Designing a minibinder against a bacterial sporulation protein

The target is a bacterial sporulation protein, with this sequence: MTEDGILVHNGYTNKAQVRNVEGQAHTVEVTISKADYPETGQHIQDAIASGKPSVVTIARDGSKTNRANSLRGIKTKPSLDRDEWPMAMFAEGGNGASVRHINPSDNRGAGSAIGNALSDYPNGTIVKVIITD

The starting binder, our first baseline, is: MSKVKKELIKEAKEAAKKLAKAGYTIAAEDAYELIKKLKKAKTKDEVFYLVDKFFEDEFGMGGIEKYVAPFYKLFLKEYKKFLKEKAKSQ

Structure prediction before any mutation:
Amino acid sequence: MTEDGILVHNGYTNKAQVRNVEGQAHTVEVTISKADYPETGQHIQDAIASGKPSVVTIARDGSKTNRANSLRGIKTKPSLDRDEWPMAMFAEGGNGASVRHINPSDNRGAGSAIGNALSDYPNGTIVKVIITD
Amino acid sequence: MSKVKKELIKEAKEAAKKLAKAGYTIAAEDAYELIKKLKKAKTKDEVFYLVDKFFEDEFGMGGIEKYVAPFYKLFLKEYKKFLKEKAKSQ
């Protein structure tokens, strides 16, 4: 069963594309489309344009601390999520992350897609995030 | 209100068990903390706020979706119904 933009792990196609790369500072590329996740995709593009990194490092153990730090002083809004770039699962998240109130289905779907695409990669993996139209 | 809260707590408990068994210990602990807060909640606004924030926090980390799917499905259904009812009372 498909839930509002959230991909069920077994037996479905993940909307985040992942590939291994060589010859770069990063070893993994993950791609999401604004066609699939328009608000998350636009937020990431805007955040990168404002100087936030597009190359990030998996650091799952710090996720709760990062989320607390990035959202400090940012109030919840009814029916909206506080989306972060970089995401809390990356070392570059936390203080200074770009935060935007976006549609929960978009946010949770994109976060799940990226997280699941990266699930087989260990902490310390350097990832480039790519947003397509 | 008691029925919706009871159903959400039931599904949260099932999700917590699945998360713990699958090794998502932190998410399981968060789900148990949520259950404690839900038992104390006195209004539907508070119940839905608490559950909504749990999902906002947990989905950003990925990997847990299939273990919480029945819980999330129930939440989405009941929250949509609640928001529709709230809009009619204004």

All structures and changes in binding described here are computed predictions, not confirmed by measurement.

What happens if the binder takes F to V at position 55, D to N at position 57 and Y to D at position 79? The mutant is a poorer predicted binder, with no reliable placement on the target. In the baseline, D57 forms a salt bridge with target R67, F55 grazes target R108, and Y79 makes no lasting contact. Neutralizing D57 is a plausible cause, though shrinking F55 or charging position 79 could also unsettle the binder's helices.

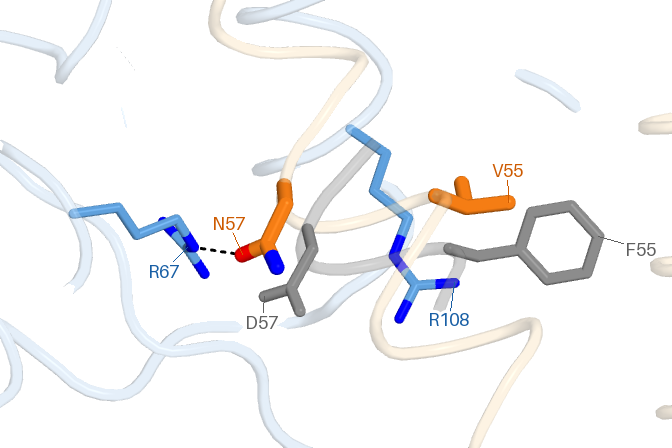
The swaps at binder positions 55 and 57 near target R67 and R108, with old side chains gray, new ones orange and target residues blue. Each close-up shows one of several predicted models, with close polar atoms joined by dashes; the text follows the consensus of the predictions, so the two can differ.

How does the binder fare with D to W at position 57, E to Q at position 65 and Y to R at position 72? Again it is a poorer predicted binder, and its position is uncertain. Tryptophan cannot replace the salt bridge to target R67. In helix 4, E65 had hydrogen-bonded to target N116 and Y72 had rested against target I6, so several contacts are disturbed together.

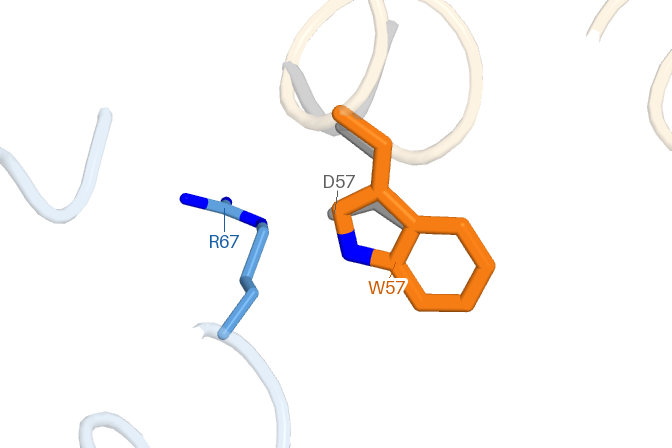
D to W at position 57 near target R67, with the mutant laid onto the baseline's pose.

What about E to K at position 65 with Y to Q at position 72? This pair gives a poorer predicted binder that finds no dependable pose. Lysine reverses the charge beside target S112 and N116, while glutamine removes the ring that covered the hydrophobic target I6. Either could be responsible.

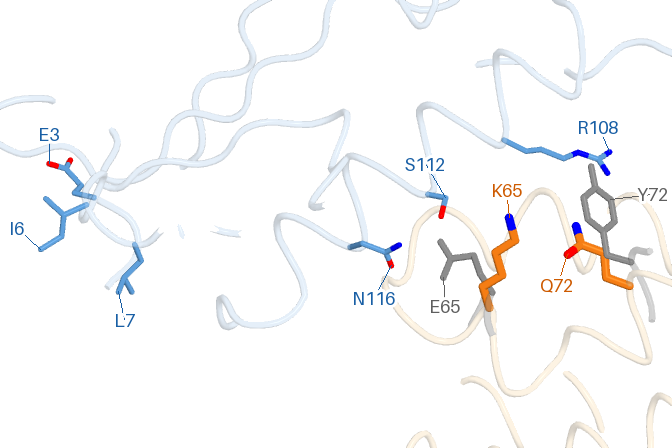
The swaps at positions 65 and 72, with target I6, R108, S112 and N116.

Suppose we make E to R at position 65, A to W at position 69 and L to A at position 76? Predicted binding is about the same, so the baseline stays. The pose shifts: R65 still lies against target S112 but lacks the hydrogen bond to N116, and A76 gives up faint contacts with target E3 and D4. Meanwhile, W69 reaches target I6 and V8, and binder M61 gains target R67 and A88. Gains may offset losses, and the glutamate at 65 appears replaceable.

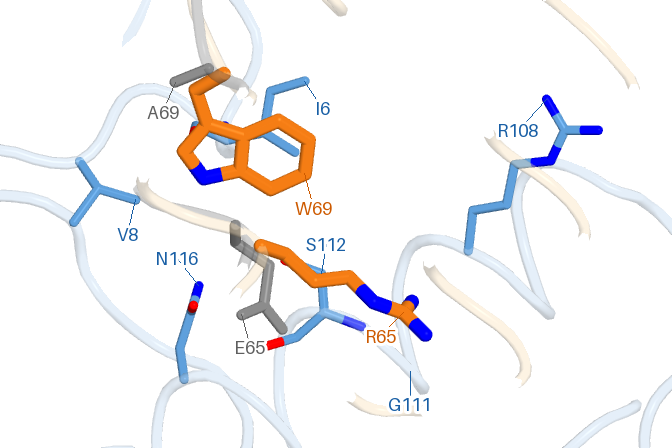
The swaps at positions 65 and 69 near target I6, V8, S112 and N116, with the baseline laid onto the new pose.

What follows from F to Y at position 59 and K to E at position 66? The mutant is neither a better nor a poorer predicted binder, and is set aside. In a shifted pose, Y59 keeps the ring contact with target R108, although both it and binder Y72 lose target I6. E66 only brushes the target, as K66 did. Retaining an aromatic ring against the arginine may explain the tolerance.

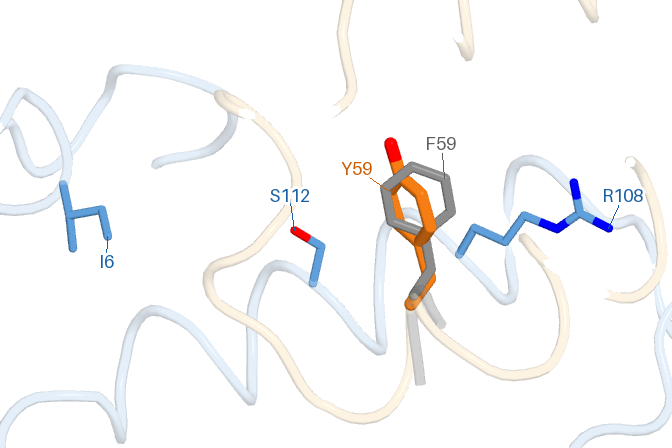
F to Y at position 59, with target I6, R108 and S112.

And if E to Q at position 65 is paired with Y to I at position 72? The result is a poorer predicted binder with no trustworthy pose. Glutamine could still hydrogen-bond to target N116, and isoleucine is hydrophobic enough for target I6. Every mutant lacking Y72 has fared badly so far, which suggests that its ring matters, although position 65 changed each time too.

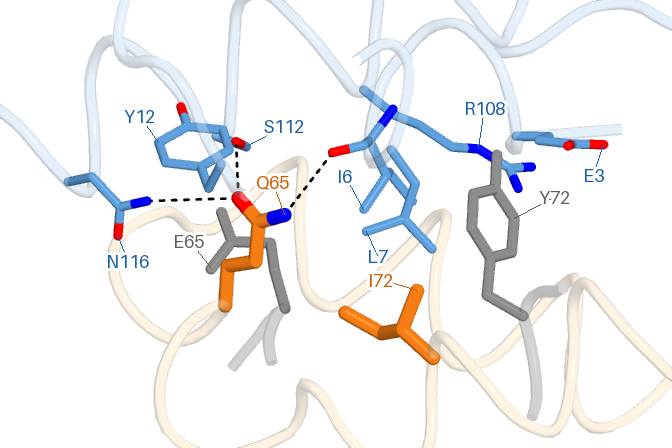
The swaps at positions 65 and 72, with target I6, L7, S112 and N116.

What do E to G at position 65 and K to I at position 66 do? They make a better predicted binder, which becomes the baseline. G65 only skims target I6, S112 and N116, without the glutamate's hydrogen bond. I66 lightly meets target L7, whereas K66 grazed H9, and binder Y72 now leans on target R108. Less bulk at 65 and a nonpolar neighbor for L7 may let helix 4 sit more comfortably, but their effects cannot be separated.

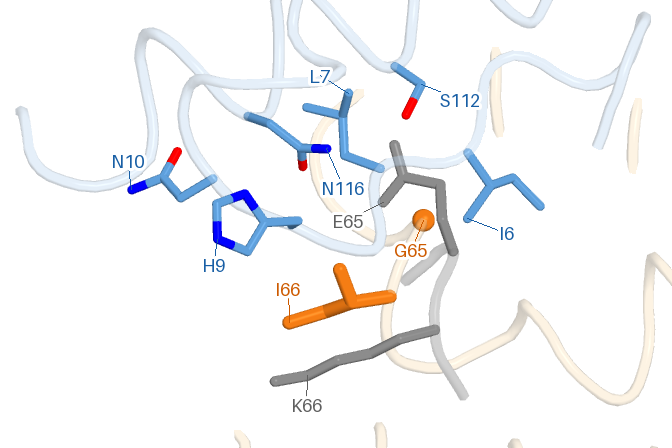
The swaps at positions 65 and 66, with target I6, L7, H9, S112 and N116.

How do E to S at position 33 and D to E at position 57 compare with this baseline? The mutant is a poorer predicted binder. Position 33 has no steady target contact before or after. The longer E57 keeps its negative charge but pairs with target K64 instead of R67. Binder I26 gains contact with K64, while binder K53 loses target T76. Aspartate's reach, as well as its charge, probably suits R67.

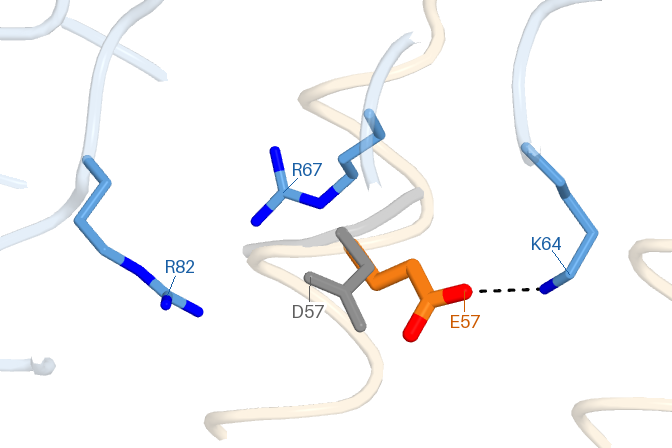
D to E at position 57, with target K64, R67 and R82.

What comes of D to K at position 52 together with F to D at position 59? This is a far poorer predicted binder, and it cannot be placed with confidence. D52 had held target R108 through a salt bridge and a backbone hydrogen bond, while F59 lay against R108 and I6. Lysine would repel that arginine, and aspartate removes the broad ring, so R108 probably loses both kinds of support.

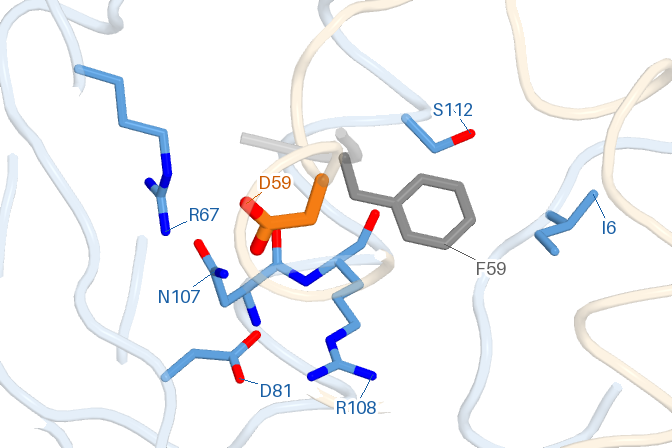
F to D at position 59 near target I6 and R108, with the mutant laid onto the baseline's pose.

Now what about K to L at position 53, G to Q at position 60 and G to V at position 62? The mutant is a better predicted binder, and all three swaps carry forward. Where the glycines hardly reached the target, Q60 presses against target R67 and V62 against target G115 and S119. L53 has less contact with target T76 than lysine did, but removes a positive charge near target R82. Filling empty space plausibly helps, outweighing binder F59's lost contact with target I6.

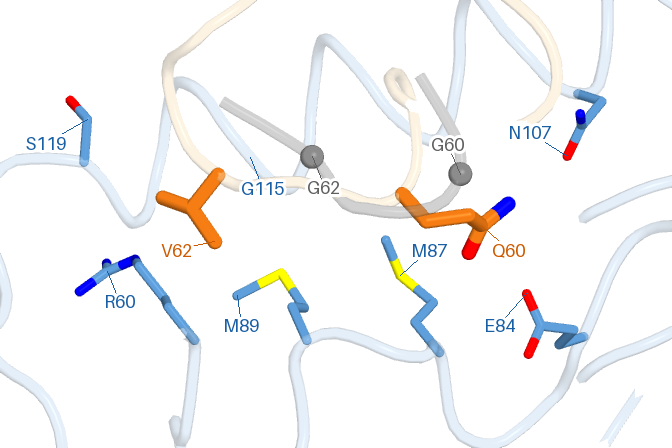
The swaps at positions 60 and 62, with target E84, M89, N107, G115 and S119.

What is the effect of K to E at position 3 and D to N at position 52? Together they yield a poorer predicted binder. Position 3, in helix 1, stays clear of the target. N52 still hydrogen-bonds to target R108 but cannot form the salt bridge, and binder F59 regaining target I6 does not compensate. As with lysine at 52, the missing negative charge is the likely problem.

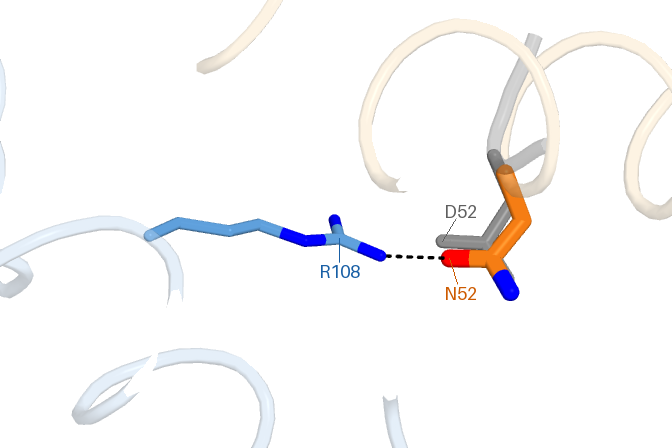
D to N at position 52, with target R108.

Where do I to T at position 26, Y to Q at position 72 and F to T at position 75 leave us? We get a poorer predicted binder. T26 keeps the contact with target K64. Q72 gives up the tyrosine's contact with target R108 and merely brushes G5, I6 and V8, while T75 exchanges a light touch on R108 for target M1. Withdrawing aromatic rings from the arginine probably hurts, consistent with the earlier swaps at 72.

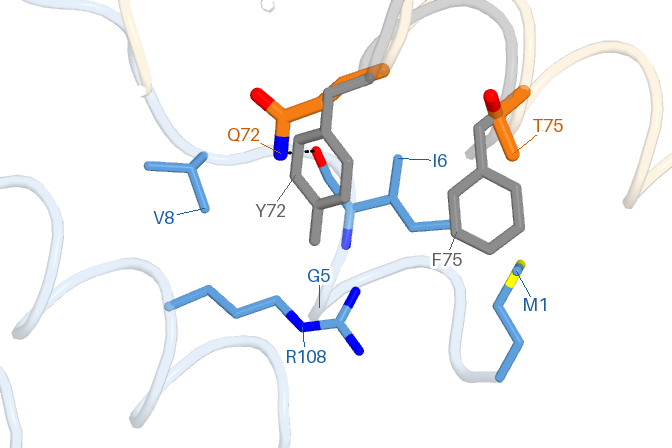
The swaps at positions 72 and 75, with target M1, G5, I6, V8 and R108.

How about Y to F at position 24, L to A at position 50 and V to Y at position 62? The mutant is a comparable predicted binder, and the baseline stands. F24 loses faint contacts with target R60 and S119, and position 50 remains off the interface. Y62 lies against target S63 instead of G115 and S119, suggesting that this loop position can accommodate quite different side chains.

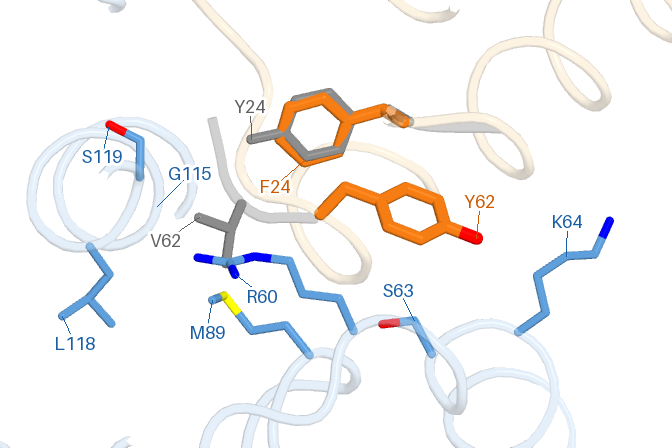
The swaps at positions 24 and 62, with target R60, S63, G115 and S119.

What if we try F to K at position 59 and F to W at position 75? A far poorer predicted binder results, with no convincing pose. F59 had nestled against target R108 and S112, and lysine replaces its ring with a positive charge beside the arginine. That seems the likelier cause, since F75 only grazed R108, though the bulkier tryptophan may contribute.

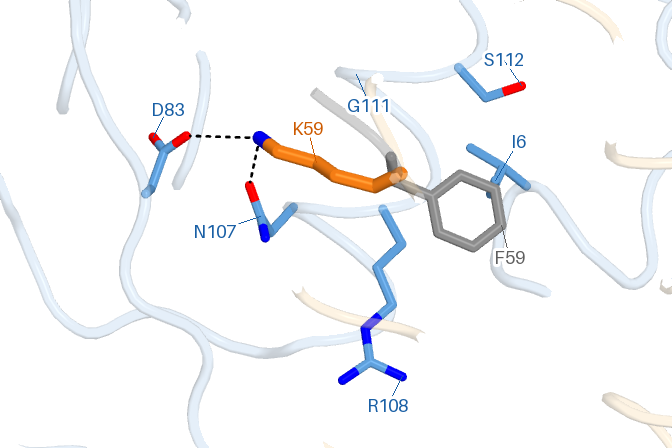
F to K at position 59, with target R108, G111 and S112.

How does the binder respond to L to F at position 53 and E to R at position 56? It becomes a far poorer predicted binder and loses any clear placement. L53 was marginal, but E56 formed salt bridges with target R67 and R82 and hydrogen-bonded to the backbone of R82. An arginine here would face like charges, which probably outweighs any attraction to nearby target D81.

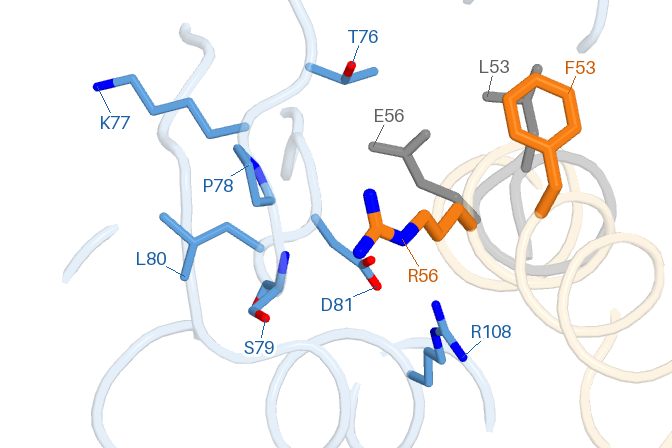
The swaps at positions 53 and 56, with target T76, L80, D81 and R108.

What happens with E to W at position 56 and F to L at position 59? This mutant is also a far poorer predicted binder, without a credible pose. Tryptophan cannot form salt bridges with target R67 and R82, and leucine offers target R108 no flat ring. Neither swap is isolated, but the result fits a need for an acid at 56 and an aromatic at 59.

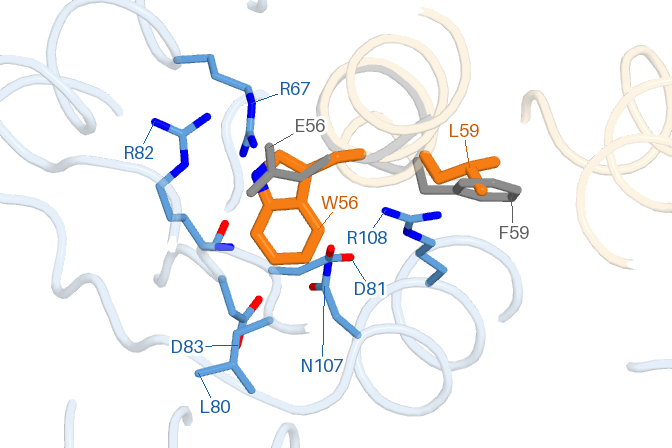
The swaps at positions 56 and 59 near target R67, R82 and R108, with the mutant laid onto the baseline's pose.

What do we get from E to F at position 58 and I to V at position 64? The mutant is a far better predicted binder and becomes the baseline. Position 58 makes no steady target contact in either form, and V64 only begins to brush target G115, N116 and S119. Elsewhere, binder Y24 settles against target R60, E56 against R82, and F59 against G111. The swapped residues' own contacts do not explain so large a gain; they may reshape the binder so that its other residues fit more closely.

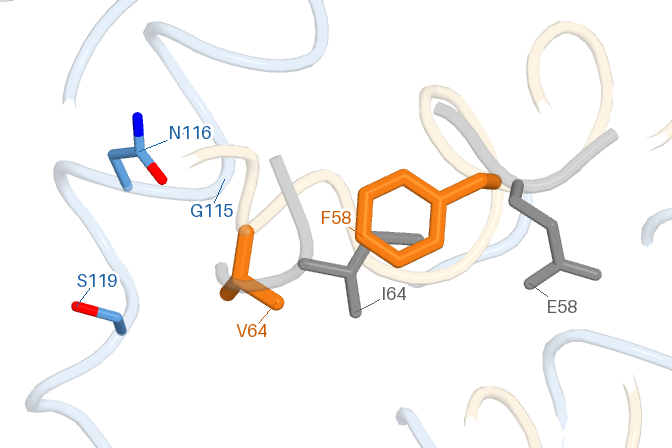
The swaps at positions 58 and 64, with target G115, N116 and S119.

That mutant is the best overall, a far better predicted binder than the start, with a confidently modelled interface. It carries L53, F58, Q60, V62, V64, G65 and I66, and its sequence is: MSKVKKELIKEAKEAAKKLAKAGYTIAAEDAYELIKKLKKAKTKDEVFYLVDLFFEDFFQMVGVGIYVAPFYKLFLKEYKKFLKEKAKSQ

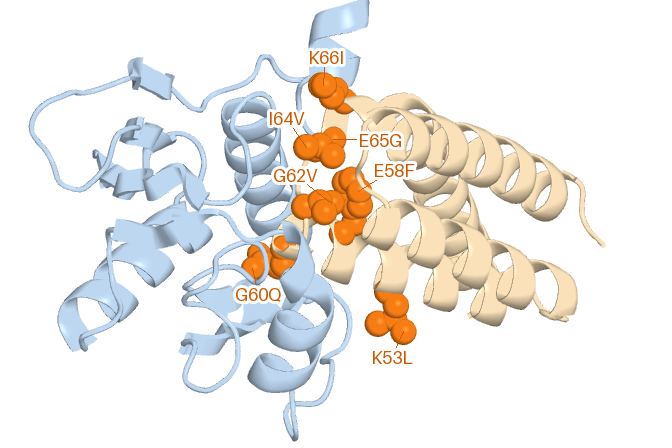
The final complex, with the target pale blue, the binder pale orange and side chains that differ from the start as orange spheres.

What does this target want from a binder? Since the swaps came in groups, the lessons for single positions are inferences. Above all, the predictions favor acids on helix 3 facing the target's arginines: D52 for R108, E56 for R67 and R82, and the short D57 for R67. They also favor aromatic rings against target R108, with F or Y at binder position 59 and Y at 72.

Around these, the final model has binder Q60 hydrogen-bonding to target D83, N107 and the backbone of E84, and binder M61 lying across target S63, K64 and R67. Binder D30 pairs with target K64, and binder Y24 meets target R60. At the start of helix 4, the favored combination is G65, whose backbone hydrogen-bonds to target N116, and nonpolar I66 against target L7. F58 and V64 are worth keeping together, while position 62 accepts valine or tyrosine.

The predictions argue against removing or reversing the charges at binder positions 52, 56 and 57, lengthening D57, or giving up the rings at 59 and 72.